# Designing a minibinder against L-rhamnose mutarotase

The target is L-rhamnose mutarotase from a Chloroflexota bacterium.

Target sequence: MKTYAQTINLQNDPDRIARYKLEHTRVWPEVLAQIKTIGIQQMKIWQVGNQLFMYLETDDDFDLKRDFGRVREDPRSVEWNRWMAEEFQERSPFATGDDWWAPMELAFDLKGALGEPTH

Starting binder: VDDLSDDDLDEFQEEAIKFAKKNFDKKQRAAFYNIVIAFLRGDPEKLKELIKKIKDKKFAKEALSAILNAMEKHLHHHQ

A model of the two together, with the target as the first chain:
């Protein structure tokens, strides 16, 4: 199992921020299915102000840079992602290619610092 | 809430958003959407907390009434 983090800002309007969260209470089934299909086992999105943090747990052979864009292989997921991007998000200045979310570097791992196994 | 289908919940949410866009300003919509989230998540303590924080008690009653009215509509349709 691998872990990843990504971040993006929402457009800084209180009704957009609240509505973004409301829409995520009922994400389209096709979007959920495609997320699992590409090798994501868990996704959590946290919010403070207009800032979002995404935490991922993935299959061992998953690579974020290589694989996350495979969500675009599903037409409903393309529609969902475009809607989220255009209506709610600000593209991160650190995003690359067609991505809007910025990948984050691991800055500290407690278990690694303690010499513990990561499993 | 337990008796509602996924289609009923989708329609409820769409109706709630449409109502809020027609009847509430931006700040009211933000507060209302957070109330709808707490309702959909089945979190009565968060729902009570959010309602209690609203200074405009007329708005608070309108928001709660809108949620209840939309729920009653779907309970009665039974299709």
């Amino acid at each position: 199992m691998k872990t990843y983090a990504q971040t993006i800002n929402l457009q800084n309007d209180p009704d957009r921020i609240a509505r973004y969260k409301l829409e995520h209470t009922r994400v389209w089934p096709e979007v959920l299915a495609q997320i699992k299909t590409i090798g994501i086992q868990q996704m959590k999105i946290w919010q403070v102000g207009n800032q979002l943090f995404m935490y991922l747990e993935t299959d061992d052979d998953f690579d974020l840079k290589r694989d996350f864009g495979r969500v675009r292989e599903d037409p409903r997921s393309v529609e969902w992602n475009r809607w989220m991007a255009e209506e709610f998000q600000e593209r991160s200045p650190f995003a690359t290619g067609d991505d809007w979310w910025a990948p984050m570097e691991l800055a500290f791992d407690l278990k690694g610092a303690l010499g513990e196994p990561t499993h | 809430v337990d008796d509602l289908s996924d289609d009923d919940l989708d329609e409820f949410q769409e109706e709630a958003i449409k109502f809020a866009k027609k009847n509430f300003d931006k700040k009211q919509r933000a507060a209302f959407y957070n109330i709808v989230i707490a309702f959909l998540r089945g979190d009565p303590e968060k729902l009570k907390e959010l309602i209690k924080k609203i200074k405009d008690k007329k708005f608070a009653k309108e928001a709660l009434s809108a949620i209840l009215n939309a729920m009653e509509k779907h309970l009665h349709h039974h299709q």

All structures here are modeled, and every verdict on binding is a prediction drawn from those models rather than a measurement.

## The two helices along the target's Leu22

What does p.Asp10Glu + p.Lys21Tyr + p.Tyr33Gln + p.Val36Ile do to the starting design, our first template? The binder's Asp10 pairs with the target's Arg26, its Lys21 sits near target Arg19, and its Tyr33 and Val36 share target Leu22, with the tyrosine also covering Ala18 and Arg19. Predicted binding is far weaker, and the mutant finds no reliable placement. Losing the broad aromatic ring is one plausible cause among four.

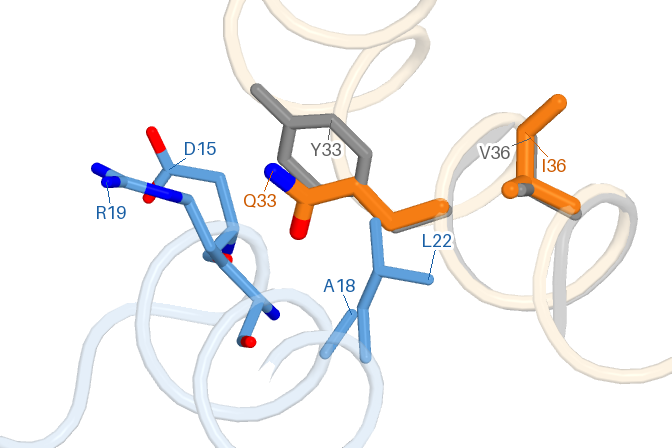
Binder p.Tyr33Gln + p.Val36Ile laid onto the earlier pose, with old side chains gray, new ones orange, and target Asp15, Ala18, Arg19 and Leu22 blue. Only one of the repeated predictions is pictured each time, with dashes for its possible hydrogen bonds; the discussion ignores those that don't recur across predictions.

How about p.Asp3Gly + p.Gln13Val + p.Arg41Gln? Of these binder residues, only Gln13 is well engaged, lying against the target's Leu22 and hydrogen bonding to its backbone, Glu23 and Thr25. The trio is predicted to boost binding and becomes the template. Val13 rests on target Leu22 and Arg26, where a compact nonpolar group may fit better. Target Arg26 releases binder Asp6 but gains a backbone hydrogen bond from Asp10 and a salt bridge from Glu14.

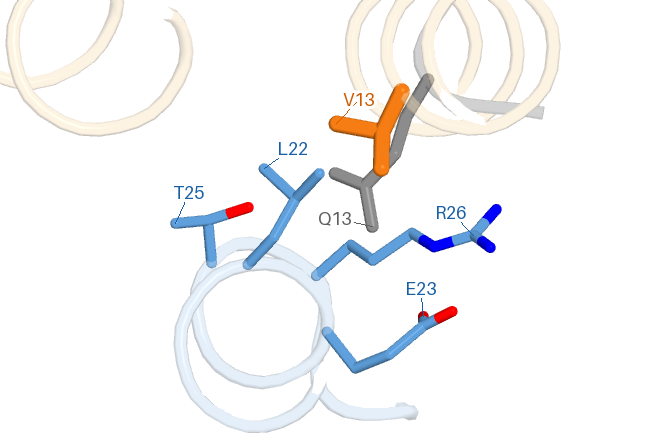
Binder p.Gln13Val beside target Leu22, Glu23, Thr25 and Arg26.

What comes of p.Ile17Met + p.Arg29Lys + p.Ala30Val + p.Tyr33His? In the template, Ile17 touches target Leu22, Arg29 pairs with target Asp15, Ala30 meets target Pro14 and Asp15, and Tyr33 spans the stretch from Asp15 to Leu22. These substitutions are predicted to diminish binding sharply, leaving no trustworthy pose. Each looks conservative, but histidine is smaller and more polar than tyrosine and may not cover the same surface.

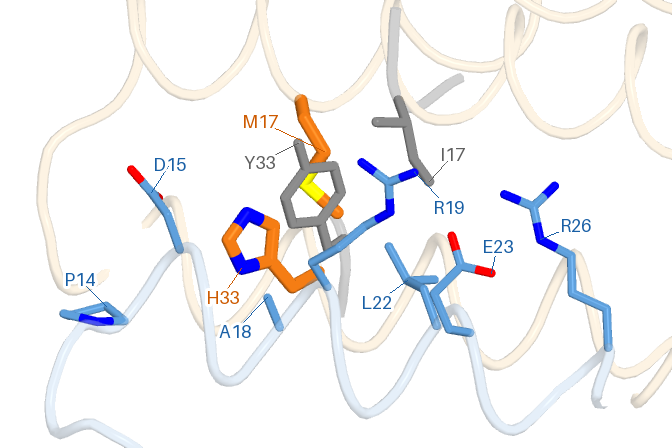
Binder p.Tyr33His + p.Ile17Met with nearby target residues including Ala18, Arg19 and Leu22.

Where does p.Lys21Tyr + p.Lys26Ile + p.Asn34Leu + p.Leu40Gln lead? Binder Lys21 and Lys26 face target Arg19 and Asp13/Asp15 respectively, Asn34 hydrogen bonds to the target's own Lys21, and Leu40 leans on target Thr25. Predicted binding is much weaker. The new Leu34 and Gln40 keep their partners, but a salt bridge to target Asp13 and a hydrogen bond to target Lys21 disappear. Those polar losses may contribute, though neither is tested alone.

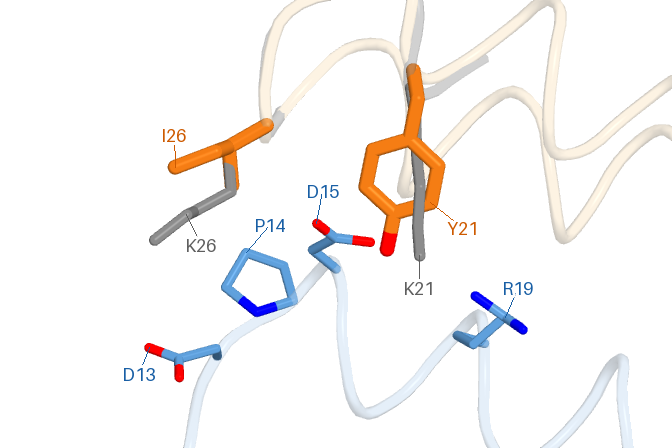
Binder p.Lys26Ile + p.Lys21Tyr near target Asp13, Pro14, Asp15 and Arg19.

What follows from p.Glu14Asp + p.Ala16Leu + p.Ile17Val + p.Ile37Thr? Binder Glu14 pairs with target Arg26, Ala16 has no regular partner, Ile17 touches target Leu22, and Ile37 covers target Lys21 and Leu22. Predicted binding is stronger, so this mutant takes over as the template. Asp14 keeps the salt bridge, Val17 settles on target Arg19, Thr37 only grazes the surface, and Leu16 stays clear. The contacts do not readily explain the gain; perhaps shorter side chains let the helices seat better.

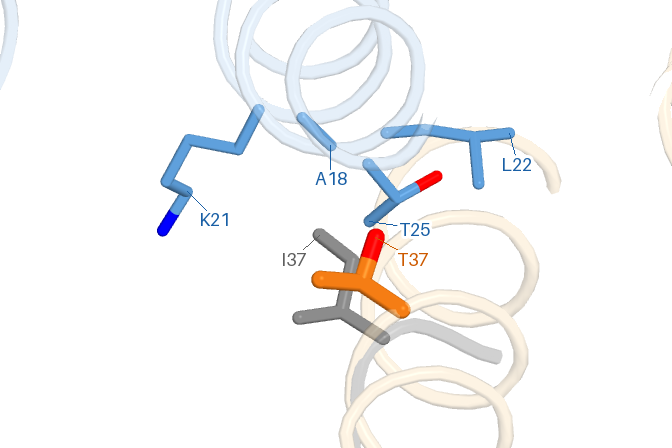
Binder p.Ile37Thr facing target Ala18, Lys21, Leu22 and Thr25.

## Around the target's Arg26 and Arg19

How does p.Leu9Phe + p.Asp14Asn + p.Val36Tyr + p.Leu40Ile fare? Binder Leu9 and Asp14 both engage target Arg26, while Val36 and Leu40 rest on target Leu22 and Thr25. The mutant is predicted to diminish binding greatly. All four positions keep their partners, but neutral Asn14 offers a hydrogen bond in place of a salt bridge. That lost charge, or crowding from two new rings, could be responsible.

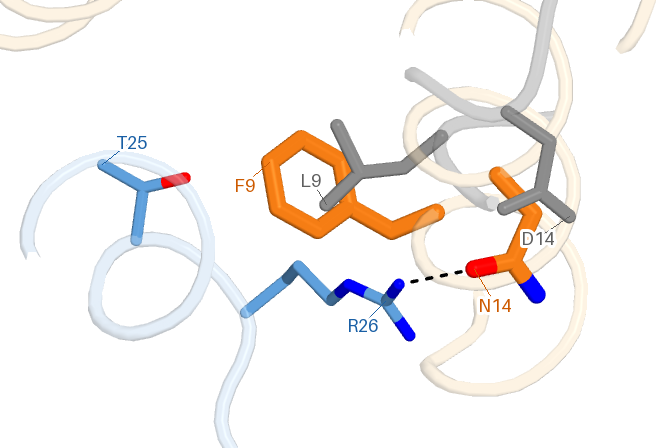
Binder p.Leu9Phe + p.Asp14Asn next to target Thr25 and Arg26.

What happens with p.Val13Gln + p.Val17Leu + p.Lys26Glu + p.Ala30Lys? The binder's valines cover target Leu22, Arg26 and Arg19, its Lys26 pairs with target Asp13, and its Ala30 touches target Pro14. Predicted binding is far weaker. The restored Gln13 hydrogen bonds to target Glu23, and Glu26 faces two target aspartates. Target Arg26 loses its salt bridge to Asp14 and its backbone bond to Asp10, suggesting that the first helix has shifted.

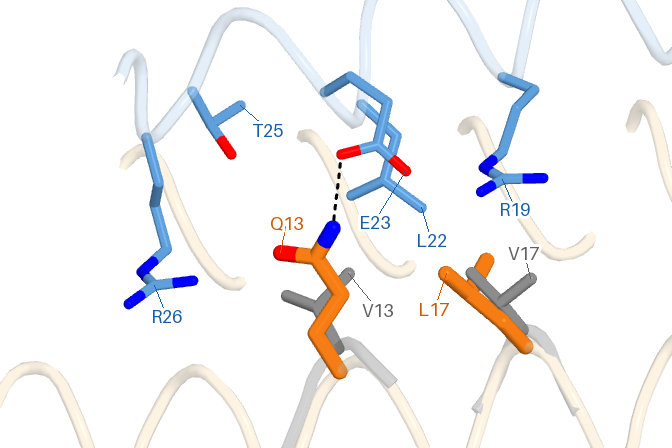
Binder p.Val13Gln + p.Val17Leu with target Arg19, Leu22, Glu23, Thr25 and Arg26.

And p.Asp14Trp + p.Lys26Glu + p.Thr37Ile? Binder Asp14 and Lys26 form salt bridges to target Arg26 and Asp13, while Thr37 skims the target helix. A large drop in binding is predicted. Ile37 lies snugly on target Lys21, Leu22 and Thr25, but Trp14 finds no lasting partner, both bridges vanish, and Asp10 loses its backbone bond. Added nonpolar contact apparently cannot make up for this.

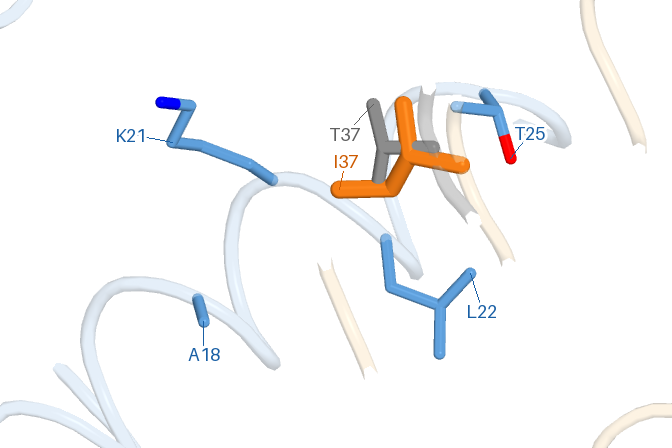
Binder p.Thr37Ile against target Ala18, Lys21, Leu22 and Thr25.

What is the effect of p.Asp6Val + p.Val13Tyr + p.Val17Glu + p.Lys26His? Binder Asp6 brushes target Pro29, the valines lie on target Leu22, Arg26 and Arg19, and Lys26 reaches target Asp13. Together they are predicted to diminish binding severely. Tyr13 hydrogen bonds to target Thr25 and Glu17 pairs with target Arg19, yet target Arg26 loses Leu9's packing, Asp10's backbone bond and Asp14's salt bridge. The bulky tyrosine may push that network apart.

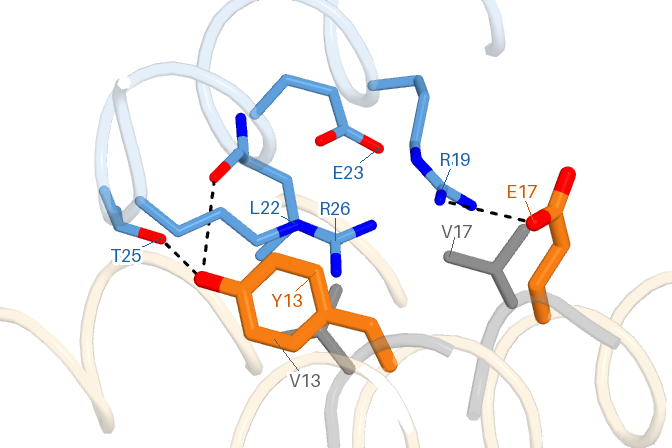
Binder p.Val13Tyr + p.Val17Glu among target Arg19, Leu22, Glu23, Thr25 and Arg26.

## The target's Pro14 and Asp15, and the interface edges

What does p.Asp6Tyr + p.Ala30Phe + p.Tyr33Glu + p.Val36Tyr bring? Binder Asp6 is peripheral, Ala30 meets target Pro14, and Tyr33 and Val36 share target Leu22. Predicted binding is much weaker, with no convincing docked arrangement. Putting an acid in place of the central ring probably hurts, and the three new aromatics may not fit.

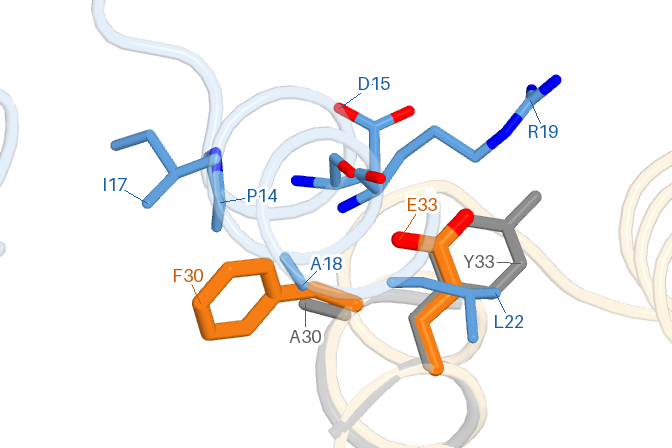
Binder p.Tyr33Glu + p.Ala30Phe laid onto the earlier pose, near target Pro14, Asp15, Ala18, Arg19 and Leu22.

How does the template respond to p.Leu4Phe + p.Asp6Ala + p.Ala30Gly? Binder Leu4 is off the interface, Asp6 grazes target Pro29, and Ala30 sits on target Pro14. Predicted binding is essentially unchanged, and the template stays. Phe4 and Ala6 make no persistent contact, while Gly30 lightly meets target Pro14, Asp15 and Ala18. The alanine's methyl group seems dispensable.

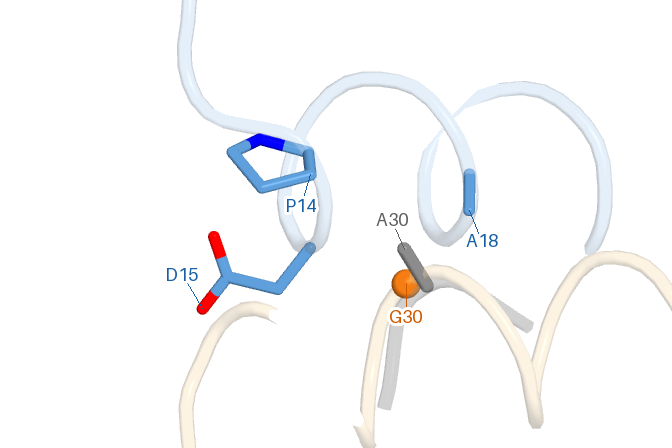
Binder p.Ala30Gly opposite target Pro14, Asp15 and Ala18.

What about p.Asp6Asn + p.Leu9Ile + p.Arg29Phe + p.Ala30Gly? Besides the contacts at 6 and 30 just described, binder Leu9 lies on target Arg26 and Arg29 pairs with target Asp15. This combination is predicted to diminish binding. Phe29 still touches the aspartate but cannot balance its charge, and Ile9 hardly reaches the arginine. Since Gly30 is tolerated in the previous mutant, the missing salt bridge is a reasonable suspect.

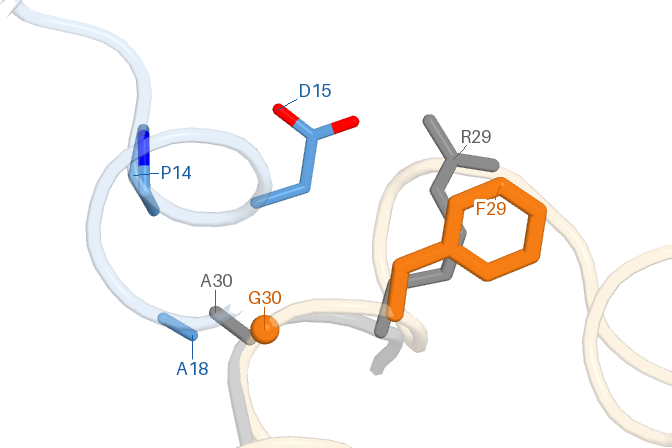
Binder p.Ala30Gly + p.Arg29Phe by target Pro14, Asp15 and Ala18.

Where does p.Leu9Gln + p.Lys26Asp + p.Leu40Gln leave things? The binder's leucines rest on target Arg26 and Thr25, and its Lys26 pairs with target Asp13. Predicted binding holds about level, so the template is retained. Gln40 adds a hydrogen bond to target Thr25, Gln9 makes only glancing contact, and Asp26 sits near the like-charged target Asp15. Unless gains and losses cancel, these positions are forgiving, and losing Lys26 is unlikely to explain the earlier drops by itself.

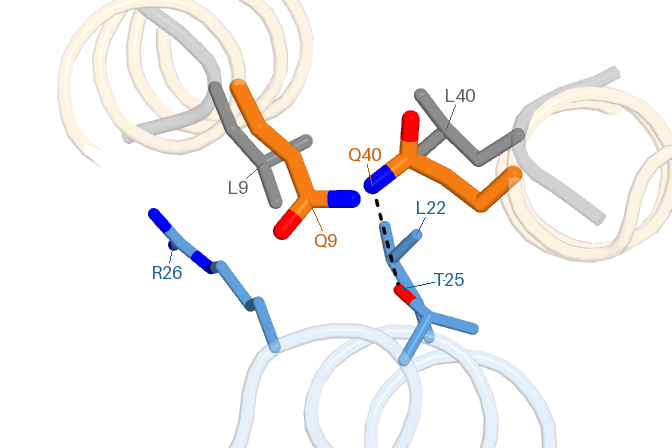
Binder p.Leu40Gln + p.Leu9Gln alongside target Leu22, Thr25 and Arg26.

## The center of the target helix

What results from p.Val13Glu + p.Lys21Asn + p.Lys26Arg? Binder Val13 covers target Leu22 and Arg26, Lys21 lies near target Arg19, and Lys26 pairs with target Asp13. Predicted binding is far weaker, even though the binder's new arginine bridges both target Asp13 and Asp15. Glu13 pairs with target Arg26 but also approaches the acidic Glu23, while Asp14's bridge and Asp10's backbone bond are lost. A charge at 13 probably disrupts that arrangement.

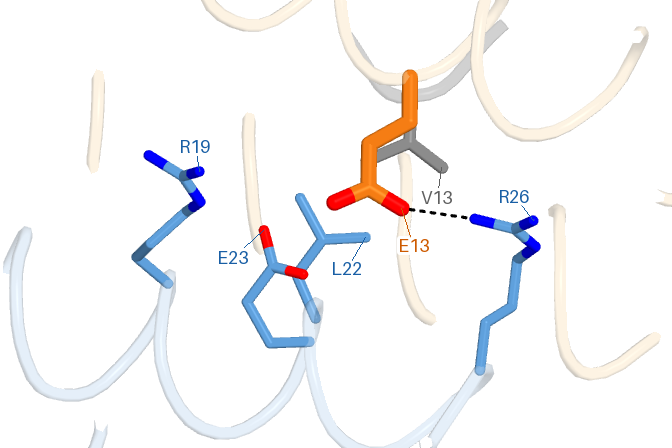
Binder p.Val13Glu amid target Arg19, Leu22, Glu23 and Arg26.

How does p.Val13Asp + p.Val17Ala + p.Val36Ala play out? These three binder valines cover target Leu22, Arg26 and Arg19 between them. The substitutions are predicted to diminish binding markedly. Ala36 still reaches target Leu22, but Ala17 scarcely meets target Arg19, and Asp13 gives up its packing and faces target Glu23. Both salt bridges to target Arg26 go, again suggesting that position 13 supports its neighbors.

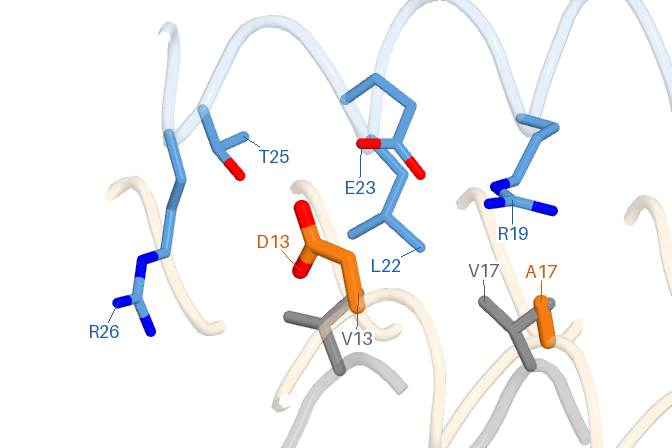
Binder p.Val13Asp + p.Val17Ala with target Arg19, Leu22, Glu23, Thr25 and Arg26.

What does p.Lys21Glu + p.Arg29Leu + p.Tyr33Ile change? Binder Lys21 sits by the like-charged target Arg19, Arg29 pairs with target Asp15, and Tyr33 spans target Asp15, Ala18, Arg19 and Leu22. Predicted binding falls steeply. Glu21 gains a salt bridge, Leu29 loses one, and Ile33 reaches only target Ala18 and Leu22. Binder Leu9, Val17 and Val36 also lose their packing, so nonpolar character alone may not replace the ring's breadth.

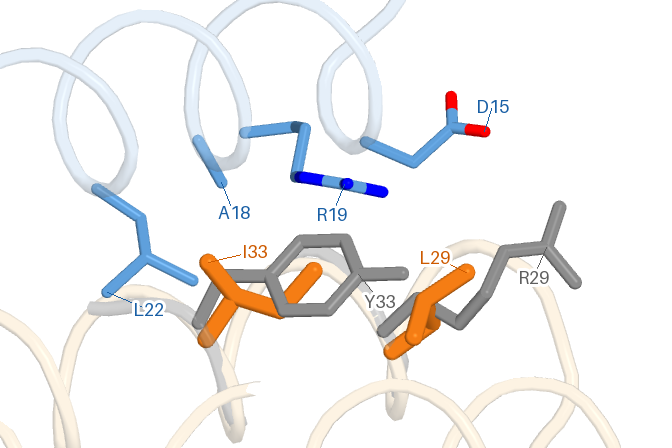
Binder p.Tyr33Ile + p.Arg29Leu over target Asp15, Ala18, Arg19 and Leu22.

How does p.Leu9Ile + p.Val17Ala + p.Asn34Val + p.Leu40Glu compare? Binder Leu9, Val17 and Leu40 rest on target Arg26, Arg19 and Thr25, while Asn34 skims target Ala18 and Lys21. Much weaker binding is predicted. Ile9 disengages and the other three make only faint contact. Several small losses in packing probably add up.

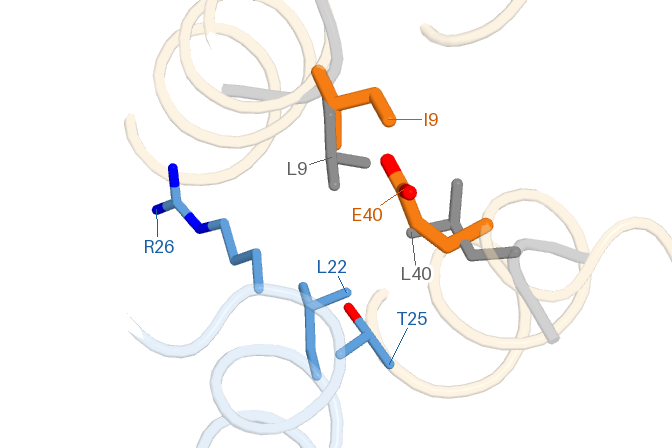
Binder p.Leu40Glu + p.Leu9Ile near target Leu22, Thr25 and Arg26.

What happens under p.Val13Trp + p.Lys26Ala + p.Tyr33Glu? Binder Val13 and Tyr33 both lie on target Leu22, and Lys26 pairs with target Asp13. The mutant is predicted to diminish binding drastically, and no dependable pose emerges. Given the tolerance seen at 26, the likelier causes are the bulk at 13 and the acid at 33.

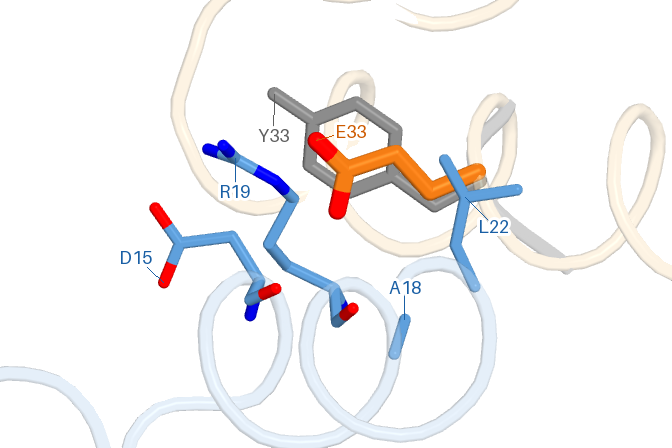
Binder p.Tyr33Glu laid onto the earlier pose, beside target Asp15, Ala18, Arg19 and Leu22.

## What this target wants from a binder

The best design carries p.Asp3Gly + p.Gln13Val + p.Arg41Gln from the second mutant and p.Glu14Asp + p.Ala16Leu + p.Ile17Val + p.Ile37Thr from the fifth. Its interface is modeled with confidence, and its predicted binding is far stronger than the starting design's.

Final binder: VDGLSDDDLDEFVDELVKFAKKNFDKKQRAAFYNIVTAFLQGDPEKLKELIKKIKDKKFAKEALSAILNAMEKHLHHHQ

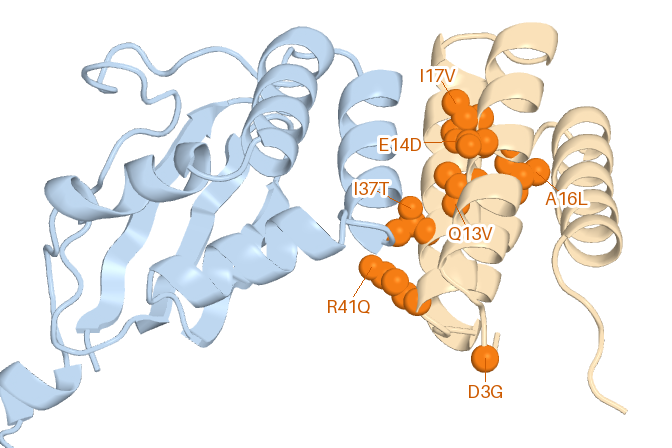
The whole final complex, with the target pale blue, the binder pale orange, and side chains that differ from the start as orange spheres.

Because substitutions always come in groups, the preferences at individual positions are inferences. The predictions favor nonpolar cover for the target's Leu22, supplied by a compact Val13, a broad Tyr33 and Val36, with Val17 resting on target Arg19. They also favor matched charges at either end: binder Asp10 and Asp14 around target Arg26, and binder Arg29 against target Asp15.

Binder positions 4, 6, 9, 26 and 40 accept at least some substitutions, and position 30 appears to suit a small residue, alanine or glycine. The models argue against replacing Tyr33, placing bulky or polar side chains at 13, trimming Val17 to alanine, or removing the charge at 14 or 29. New salt bridges elsewhere do not rescue predicted binding in mutants that disturb these central contacts.